# Sequence swaps in a minibinder against the GGA2 VHS domain

The target is the VHS domain of human ADP-ribosylation factor-binding protein GGA2.

Target sequence: ATDPSMSEQDWSAIQNFCEQVNTDPNGPTHAPWLLAHKIQSPQEKEALYALTVLEMCMNHCGEKFHSEVAKFRFLNELIKVLSPKYLGSWATGKVKGRVIEILFSWTVWFPEDIKIRDAYQMLKKQGIIKQ

Starting binder sequence: FLKLFIMLLIIVEGLNSPEEVFEKHSDEYFKRVFKEYLKYESMSDEEAKKIMYYEIFGVEYKENN

Computed backbone of the complex, before any changes:
């Protein structure tokens, strides 16, 4: 059976990554794009792990990381995974579903982030998201 | 940049060390990734919105002028 949860050592490594993001002066600027790069991986396991790391960083990294994630330049990189025109042709339904879940959760938990809401609403209007 | 990327690769690709990262990925890969990051980093949010709109709807985002 597939192991759907991460090991204790995996969680520790993710926490260390988050701490390094917060420690490096340009970590919050670099990390969102690096995560997006791996979320766009054609390897499903890599994309899913990267999404988990993104969620952890959003919850554990500081306001600078949050502000970078709440920009269209980052949000566009996530949305490429959903687009059949660009990267979405090889992204699995599981990866696509996780991206949608994460974006929705951010609209709920971070309602002041207008750009996140705008991106989500565009996806709903086009029909990519059916909520 | 590189340290964070190596840490991330170890996590998401199931690797055990920086040496394994460099065995799997060429110097050219890292150079290419960094160049793409610089392109991303230089992009204004207004430009990014237009690109995202086009990616979603298939038409250019235009304010009526």
């Amino acid at each position: 059976a597939t192991d759907p949860s991460m090991s204790e050592q995996d969680w520790s490594a993710i926490q260390n990554f988050c701490e390094q993001v917060n420690t490096d002066p340009n970590g919050p600027t670099h990390a969102p794009w690096l995560l997006a790069h791996k979320i766009q991986s054609p390897q499903e396991k890599e994309a899913l792990y990267a999404l988990t790391v993104l969620e952890m960083c959003m919850n554990h990294c500081g306001e600078k990381f949050h502000s970078e994630v709440a920009k269209f330049r980052f949000l566009n990189e996530l949305i490429k995974v959903l687009s059949p025109k660009y990267l979405g042709s090889w992204a699995t339904g599981k990866v696509k579903g996780r991206v949608i879940e994460i974006l929705f959760s951010w609209t709920v938990w971070f309602p002041e982030d207008i750009k996140i809401r705008d991106a989500y609403q565009m996806l709903k209007k086009q029909g990519i998201i059916k909520q | 940049f590189l340290k964070l990327f190596i840490m991330l690769l170890i996590i998401v690709e199931g690797l055990n060390s920086p040496e394994e990262v460099f065995e799997k990925h060429s110097d050219e890969y890292f150079k290419r990734v960094f160049k793409e990051y610089l392109k991303y980093e230089s992009m204004s949010d207004e430009e990014a919105k237009k690109i995202m709109y086009y990616e979603i709807f298939g038409v250019e985002y235009k304010e009526n002028n």

All structures and outcomes here are computed rather than measured, with each change judged by how a predictive model rates the interface.

## Round 1: F1V, K3Q, Y37L

The binder swaps F1V, K3Q and Y37L are together predicted to stabilize the complex. At the N-terminus, V1 keeps target H30 but gives up W33 and L34, while Q3 only grazes target Q20. In helix 3, L37 rests against target H30 and W33, as tyrosine did. Binder E41 gains contact with target T29 and a hydrogen bond to H30, perhaps because the smaller neighbors leave it room. All three swaps are carried into the running best.

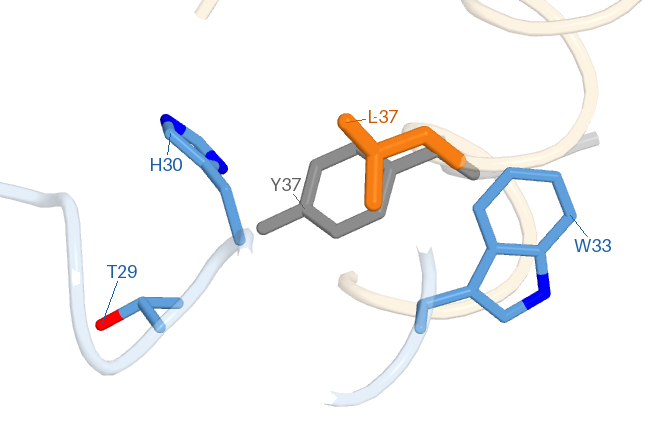
Y37L beside target T29, H30 and W33, with the old side chain gray, the new one orange and target residues blue. These views use one predicted model apiece and draw its polar contacts as dashes; the description keeps to bonds found in a majority of the models.

## Round 2: E41Q, D45N, I56T

With E41Q, D45N and I56T, the design ranks lower than the running best. Q41 preserves the glutamate's contacts. In helix 4, neutral N45 loses the aspartate's salt bridge to target K115 and its hydrogen bonds to the F72 and R73 backbone. I56 lay among target I79, M122, L123 and Q126, whereas the smaller, polar threonine reaches only M122. Either helix 4 loss could explain the decline.

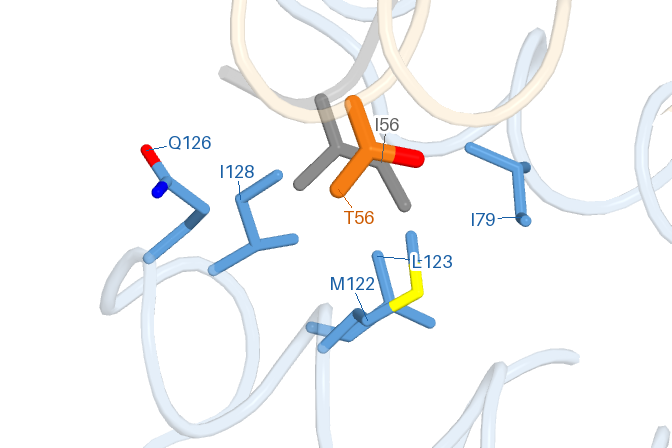
I56T with target I79, M122, L123, Q126 and I128.

## Round 3: L8Q, E36L, L37Y

Predicted affinity is far lower after L8Q, E36L and L37Y. In helix 1, L8 fills a largely hydrophobic site formed by target F17, L34, L35, K38 and V53. Glutamine hydrogen-bonds to the target A31 backbone but leaves L35, K38 and V53, probably a poor exchange. L36 still touches target W33. The restored Y37 forms a hydrogen bond to target H30, while binder E41 loses its own.

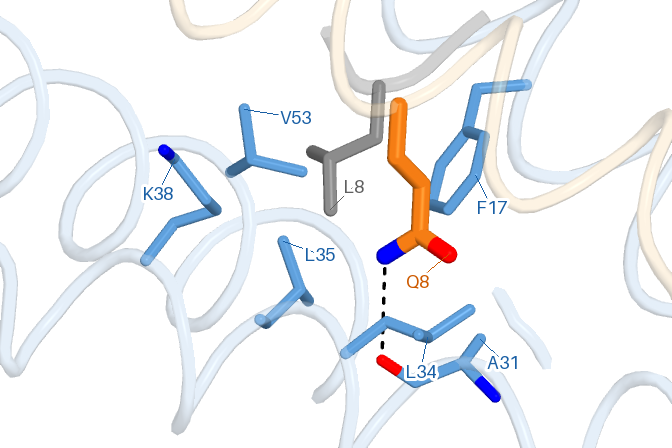
L8Q with target F17, A31, L34, L35, K38 and V53.

## Round 4: V33I, K49L, I51V

V33I, K49L and I51V leave the ranking essentially unchanged. I33 retains target W33 and H37, L49 lies against target F72 as lysine did, and position 51 remains marginal to target N76. These positions appear to tolerate the swaps, but none is kept.

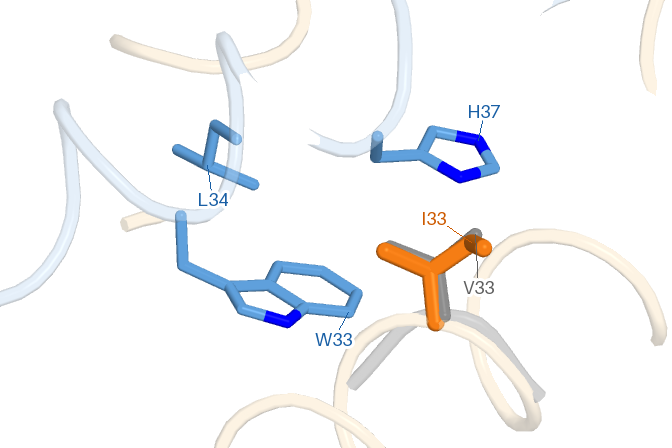
V33I with target W33, L34 and H37.

## Round 5: L4F, E13D, Y40N

The variant with L4F, E13D and Y40N underperforms in silico. F4 keeps the leucine's partners in helix 1, target F17, Q20, V21 and G27, and adds D24, A31 and L34. D13 preserves the salt bridge to target K38 and remains near the like-charged E46. The clearest loss is in helix 3, where Y40 spanned target W33, R73, F74 and E77. Asparagine keeps W33 and hydrogen-bonds to the R73 backbone, but probably cannot replace the ring's broad surface.

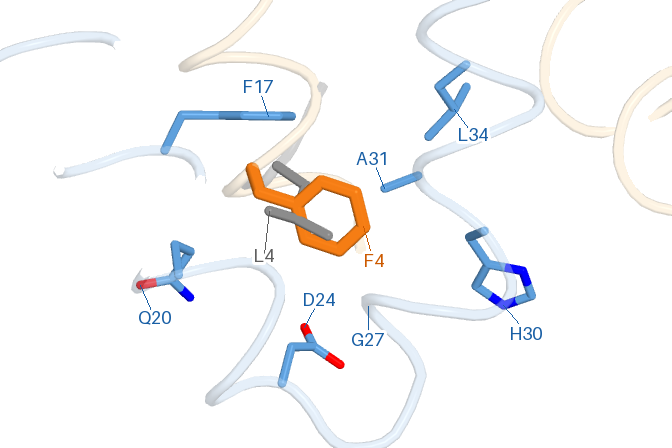
L4F with target F17, Q20, D24, G27, H30, A31 and L34.

## Round 6: E13A, D45E, A48R

E13A, D45E and A48R are predicted to destabilize the complex severely. The variant cannot be placed reliably, so only its former contacts offer clues. Alanine removes the charge that paired with target K38. Glutamate lengthens a side chain that fitted against target K71, F72, R73 and K115. Arginine brings bulk and positive charge to where A48 sat against target F72 and R73.

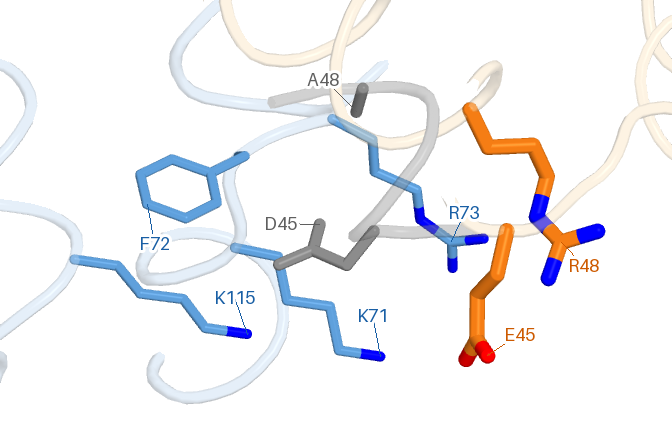
D45E and A48R, laid onto the earlier design's pose, with target K71, F72, R73 and K115.

## Round 7: L8V, V33Y, L37Q

Combining L8V, V33Y and L37Q ranks much lower. V8 retains target F17 and L35 but no longer reaches L34, K38 or V53, suggesting that this site needs length as well as hydrophobicity. Y33 adds contact with target L34. Q37 trades nonpolar contact with target H30 for a hydrogen bond, and binder E41 leaves target T29.

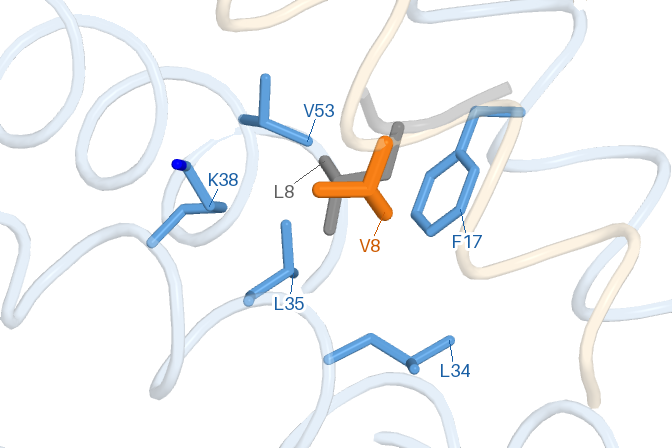
L8V with target F17, L34, L35, K38 and V53.

## Round 8: V1F, Q3K, L37S

The set V1F, Q3K and L37S is predicted to diminish binding. The two reversions recover contacts, F1 with target L34 and K3 with target Q20. Serine keeps target W33 but loses H30, and binder V33 exchanges its packing against that tryptophan for a backbone hydrogen bond. Thinner nonpolar coverage of this patch may outweigh the N-terminal gains.

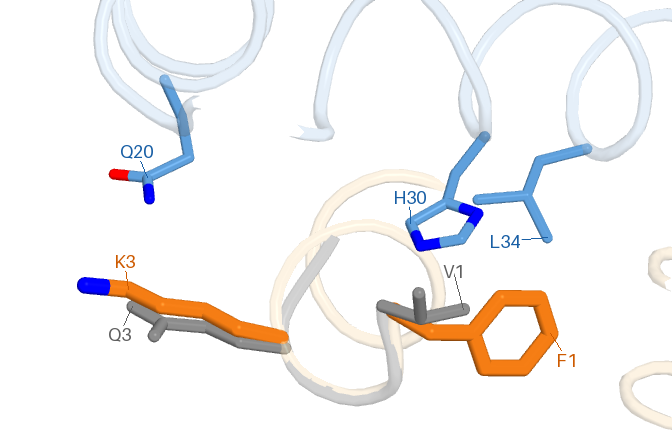
V1F and Q3K with target Q20, H30 and L34.

## Round 9: V1Y, Y40Q, D45E

Predicted affinity falls sharply with V1Y, Y40Q and D45E, and the model finds no dependable binding arrangement. Tyrosine adds bulk where V1 met target H30, and glutamine removes the ring beside target W33 and F74. D45E also appeared in round 6, hinting that negative charge alone is insufficient near target K115, although neither round isolates it.

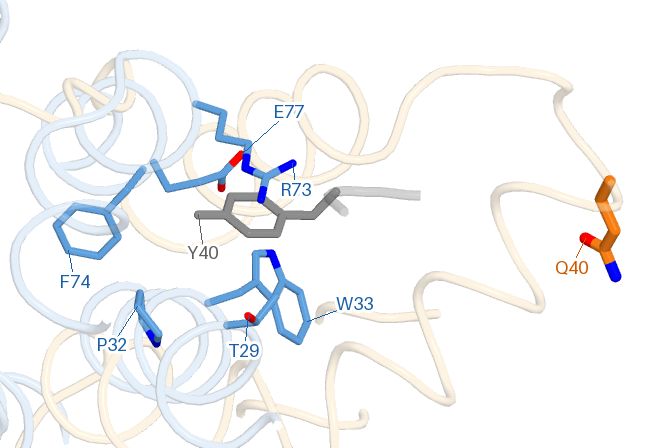
Y40Q, laid onto the earlier design's pose, with target T29, P32, W33, R73, F74 and E77.

## Round 10: L37A, D45R, F57Y

L37A, D45R and F57Y together rank lower. Alanine, like serine, touches target W33 but falls short of H30. R45 replaces the acid that paired with target K115 with a positive charge and makes no lasting contact. Near the end of helix 4, Y57 keeps target M122 and Q126 but loses K125. Each swap sheds contacts, so all may contribute.

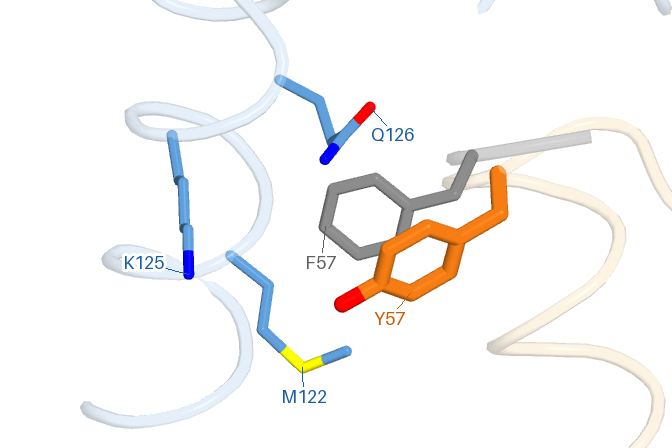
F57Y with target M122, K125 and Q126.

## Round 11: Y40E, E41M, M43D

The design carrying Y40E, E41M and M43D underperforms badly in silico. E40 keeps only target W33 from the tyrosine's packing partners and brings a negative charge near target E77, a likely repulsion. M41 lies along target T29, H30 and W33 but cannot maintain the hydrogen bond to H30. In the following loop, D43 retains a backbone hydrogen bond to target R73. Binder V33 and E36 both lose target W33.

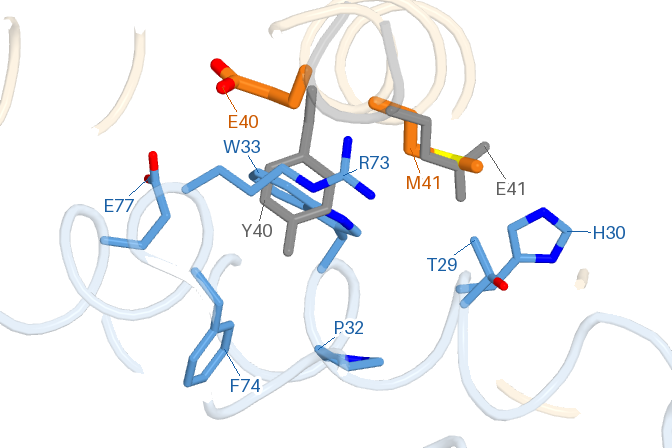
Y40E and E41M with target T29, H30, P32, W33, R73, F74 and E77.

## Round 12: V1I, L4V, L37F

Predicted affinity is lower for V1I, L4V and L37F. I1 adds target L34, and V4 exchanges target G27 for D24. F37 covers target H30 and W33, but binder E41 loses T29 and its hydrogen bond to H30. The same happened with Y37, so an aromatic ring here may crowd the glutamate.

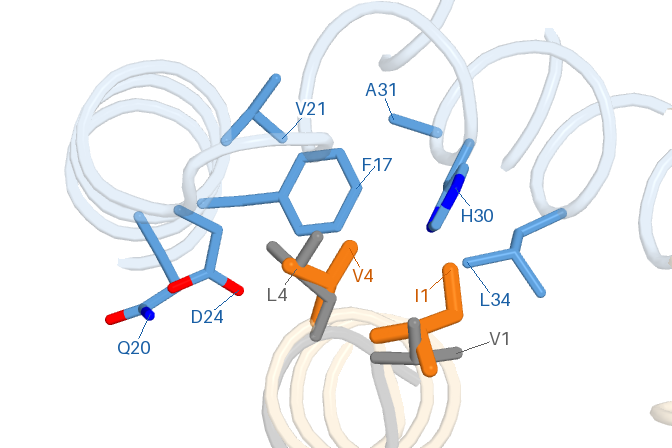
L4V and V1I with target F17, Q20, V21, D24, H30, A31 and L34.

## Round 13: L9Q, Y29W, L37M

L9Q, Y29W and L37M are predicted to diminish binding substantially. Q9 stays against target K38 and adds a hydrogen bond, while M37 keeps target H30 and W33 and adds L34. In helix 3, however, W29 loses the tyrosine's hydrogen bond to target H37. Binder V33 also leaves that histidine, and binder K24 loses its salt bridge to target E46. These losses may matter, but do not clearly explain so large a drop.

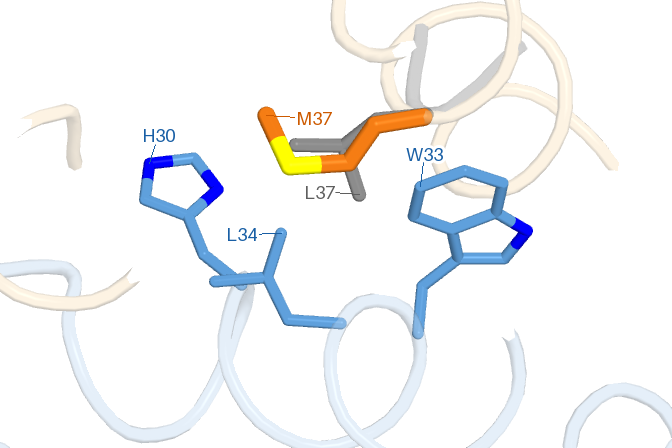
L37M with target H30, W33 and L34.

## Round 14: L37P, I51V, F57L

A much lower rank follows L37P, I51V and F57L. P37 loses target H30, and binder V33 and E36 lose target W33. Proline lacks a backbone hydrogen-bond donor and may distort helix 3. L57 keeps target M122 but trades K125 and Q126 for I79. I51V, peripheral here and part of the neutral round 4, is a less likely cause.

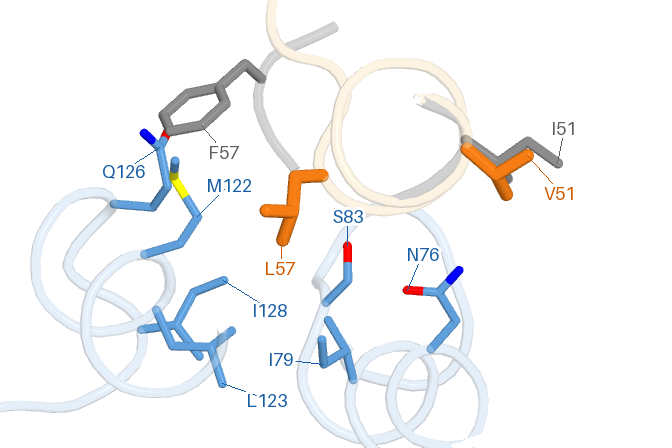
F57L and I51V, with the old binder laid onto the new pose, beside target N76, I79, S83, M122, L123, Q126 and I128.

## Round 15: M7I, V12Y, D45W

M7I, V12Y and D45W are predicted to destabilize the complex strongly, and the binder's position becomes uncertain. In helix 1, M7 lay along target N16, F17 and Q20, and V12 fitted against target K38, Y49 and A50. Branched isoleucine may lack methionine's reach, and tyrosine may overfill the valine's site. Tryptophan at 45 adds bulk and removes the carboxylate that paired with target K115.

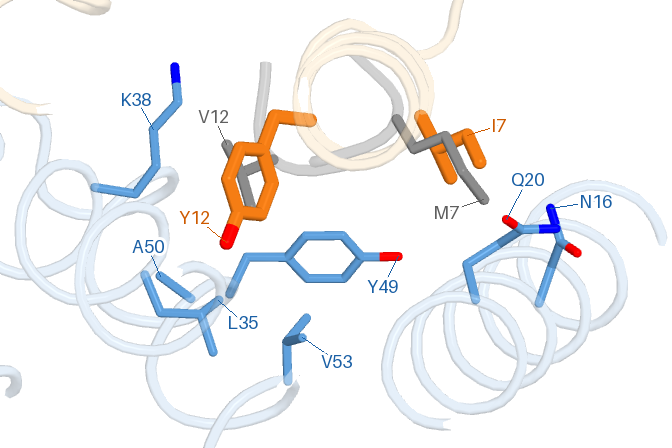
V12Y and M7I with target N16, Q20, L35, K38, Y49, A50 and V53.

## Round 16: L4K, V12I, V33L

The swaps L4K, V12I and V33L underperform in silico. K4 abandons the leucine's site around target F17 and V21 and touches only D24. I12 now meets target F17, L34, L35, Y49 and V53, much of the site that held L8. Binder F5 also moves from target H37 to H30 and W33, suggesting that helix 1 shifts, perhaps because lysine suits the nonpolar site poorly. L33 preserves the valine's contacts.

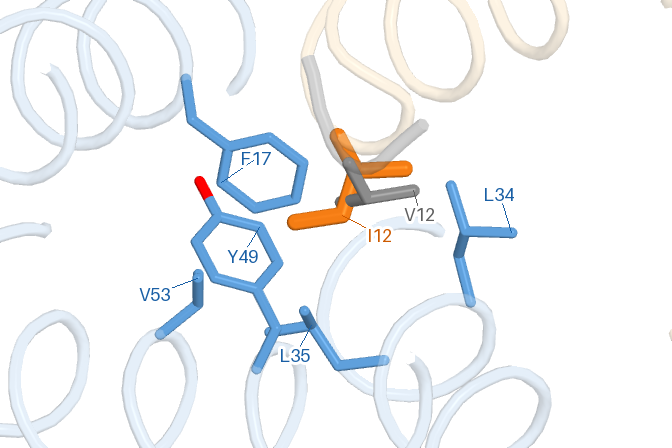
V12I, with the old binder laid onto the new pose, beside target F17, L34, L35, Y49 and V53.

## Round 17: V1A, M43Y, E55G

V1A, M43Y and E55G are predicted to boost binding. A1 still touches target H30, and Y43 keeps the backbone hydrogen bond to target R73. In helix 4, E55 only brushed target N76, S83 and Y86, whereas G55 forms a backbone hydrogen bond to S83. Removing a poorly engaged side chain may allow a closer approach. Binder F5 also gains target K38. No swap can be credited alone, and all three join the running best.

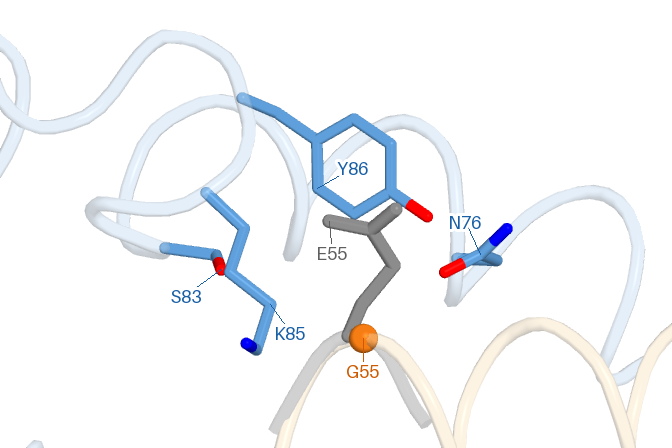
E55G with target N76, S83, K85 and Y86.

## Final design

The best design overall comes from round 17 and differs from the start by F1A, K3Q, Y37L, M43Y and E55G. It ranks far higher than the starting binder, and its interface is predicted with confidence.

Final binder sequence: ALQLFIMLLIIVEGLNSPEEVFEKHSDEYFKRVFKELLKYESYSDEEAKKIMYYGIFGVEYKENN

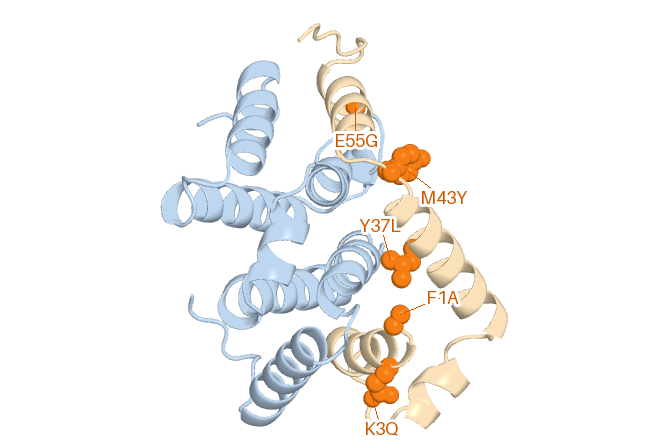
The whole final complex, with the target pale blue, the binder pale orange and side chains that differ from the start as orange spheres.

## What the target wants from a binder

Because the swaps come in groups, preferences at single positions remain inferences. On helix 1, the predictions favor leucines at 4 and 8 against the hydrophobic surface around target F17, with compact V12 beside target Y49 and A50. Binder E13 and K24 supply complementary charges to target K38 and E46.

On helix 3, they favor a medium-sized aliphatic residue, L37, against target H30 and W33, with E41 hydrogen-bonded to that histidine. Tyrosine suits position 29, where it hydrogen-bonds to target H37, and position 40, where it spans target W33 to E77.

On helix 4, the favored D45 is a short acid that engages both target K115 and the F72 and R73 backbone. Hydrophobic M52, I56 and F57 cover the patch around target M122. Small residues at binder positions 1 and 55 suit the edges of the interface.

The predictions argue against polar or shortened side chains at 4, 8 and 56, rings or proline at 37, and bulk at 12 or 48. They also disfavor losing the ring at 40, particularly to an acid, and every tested replacement of D45.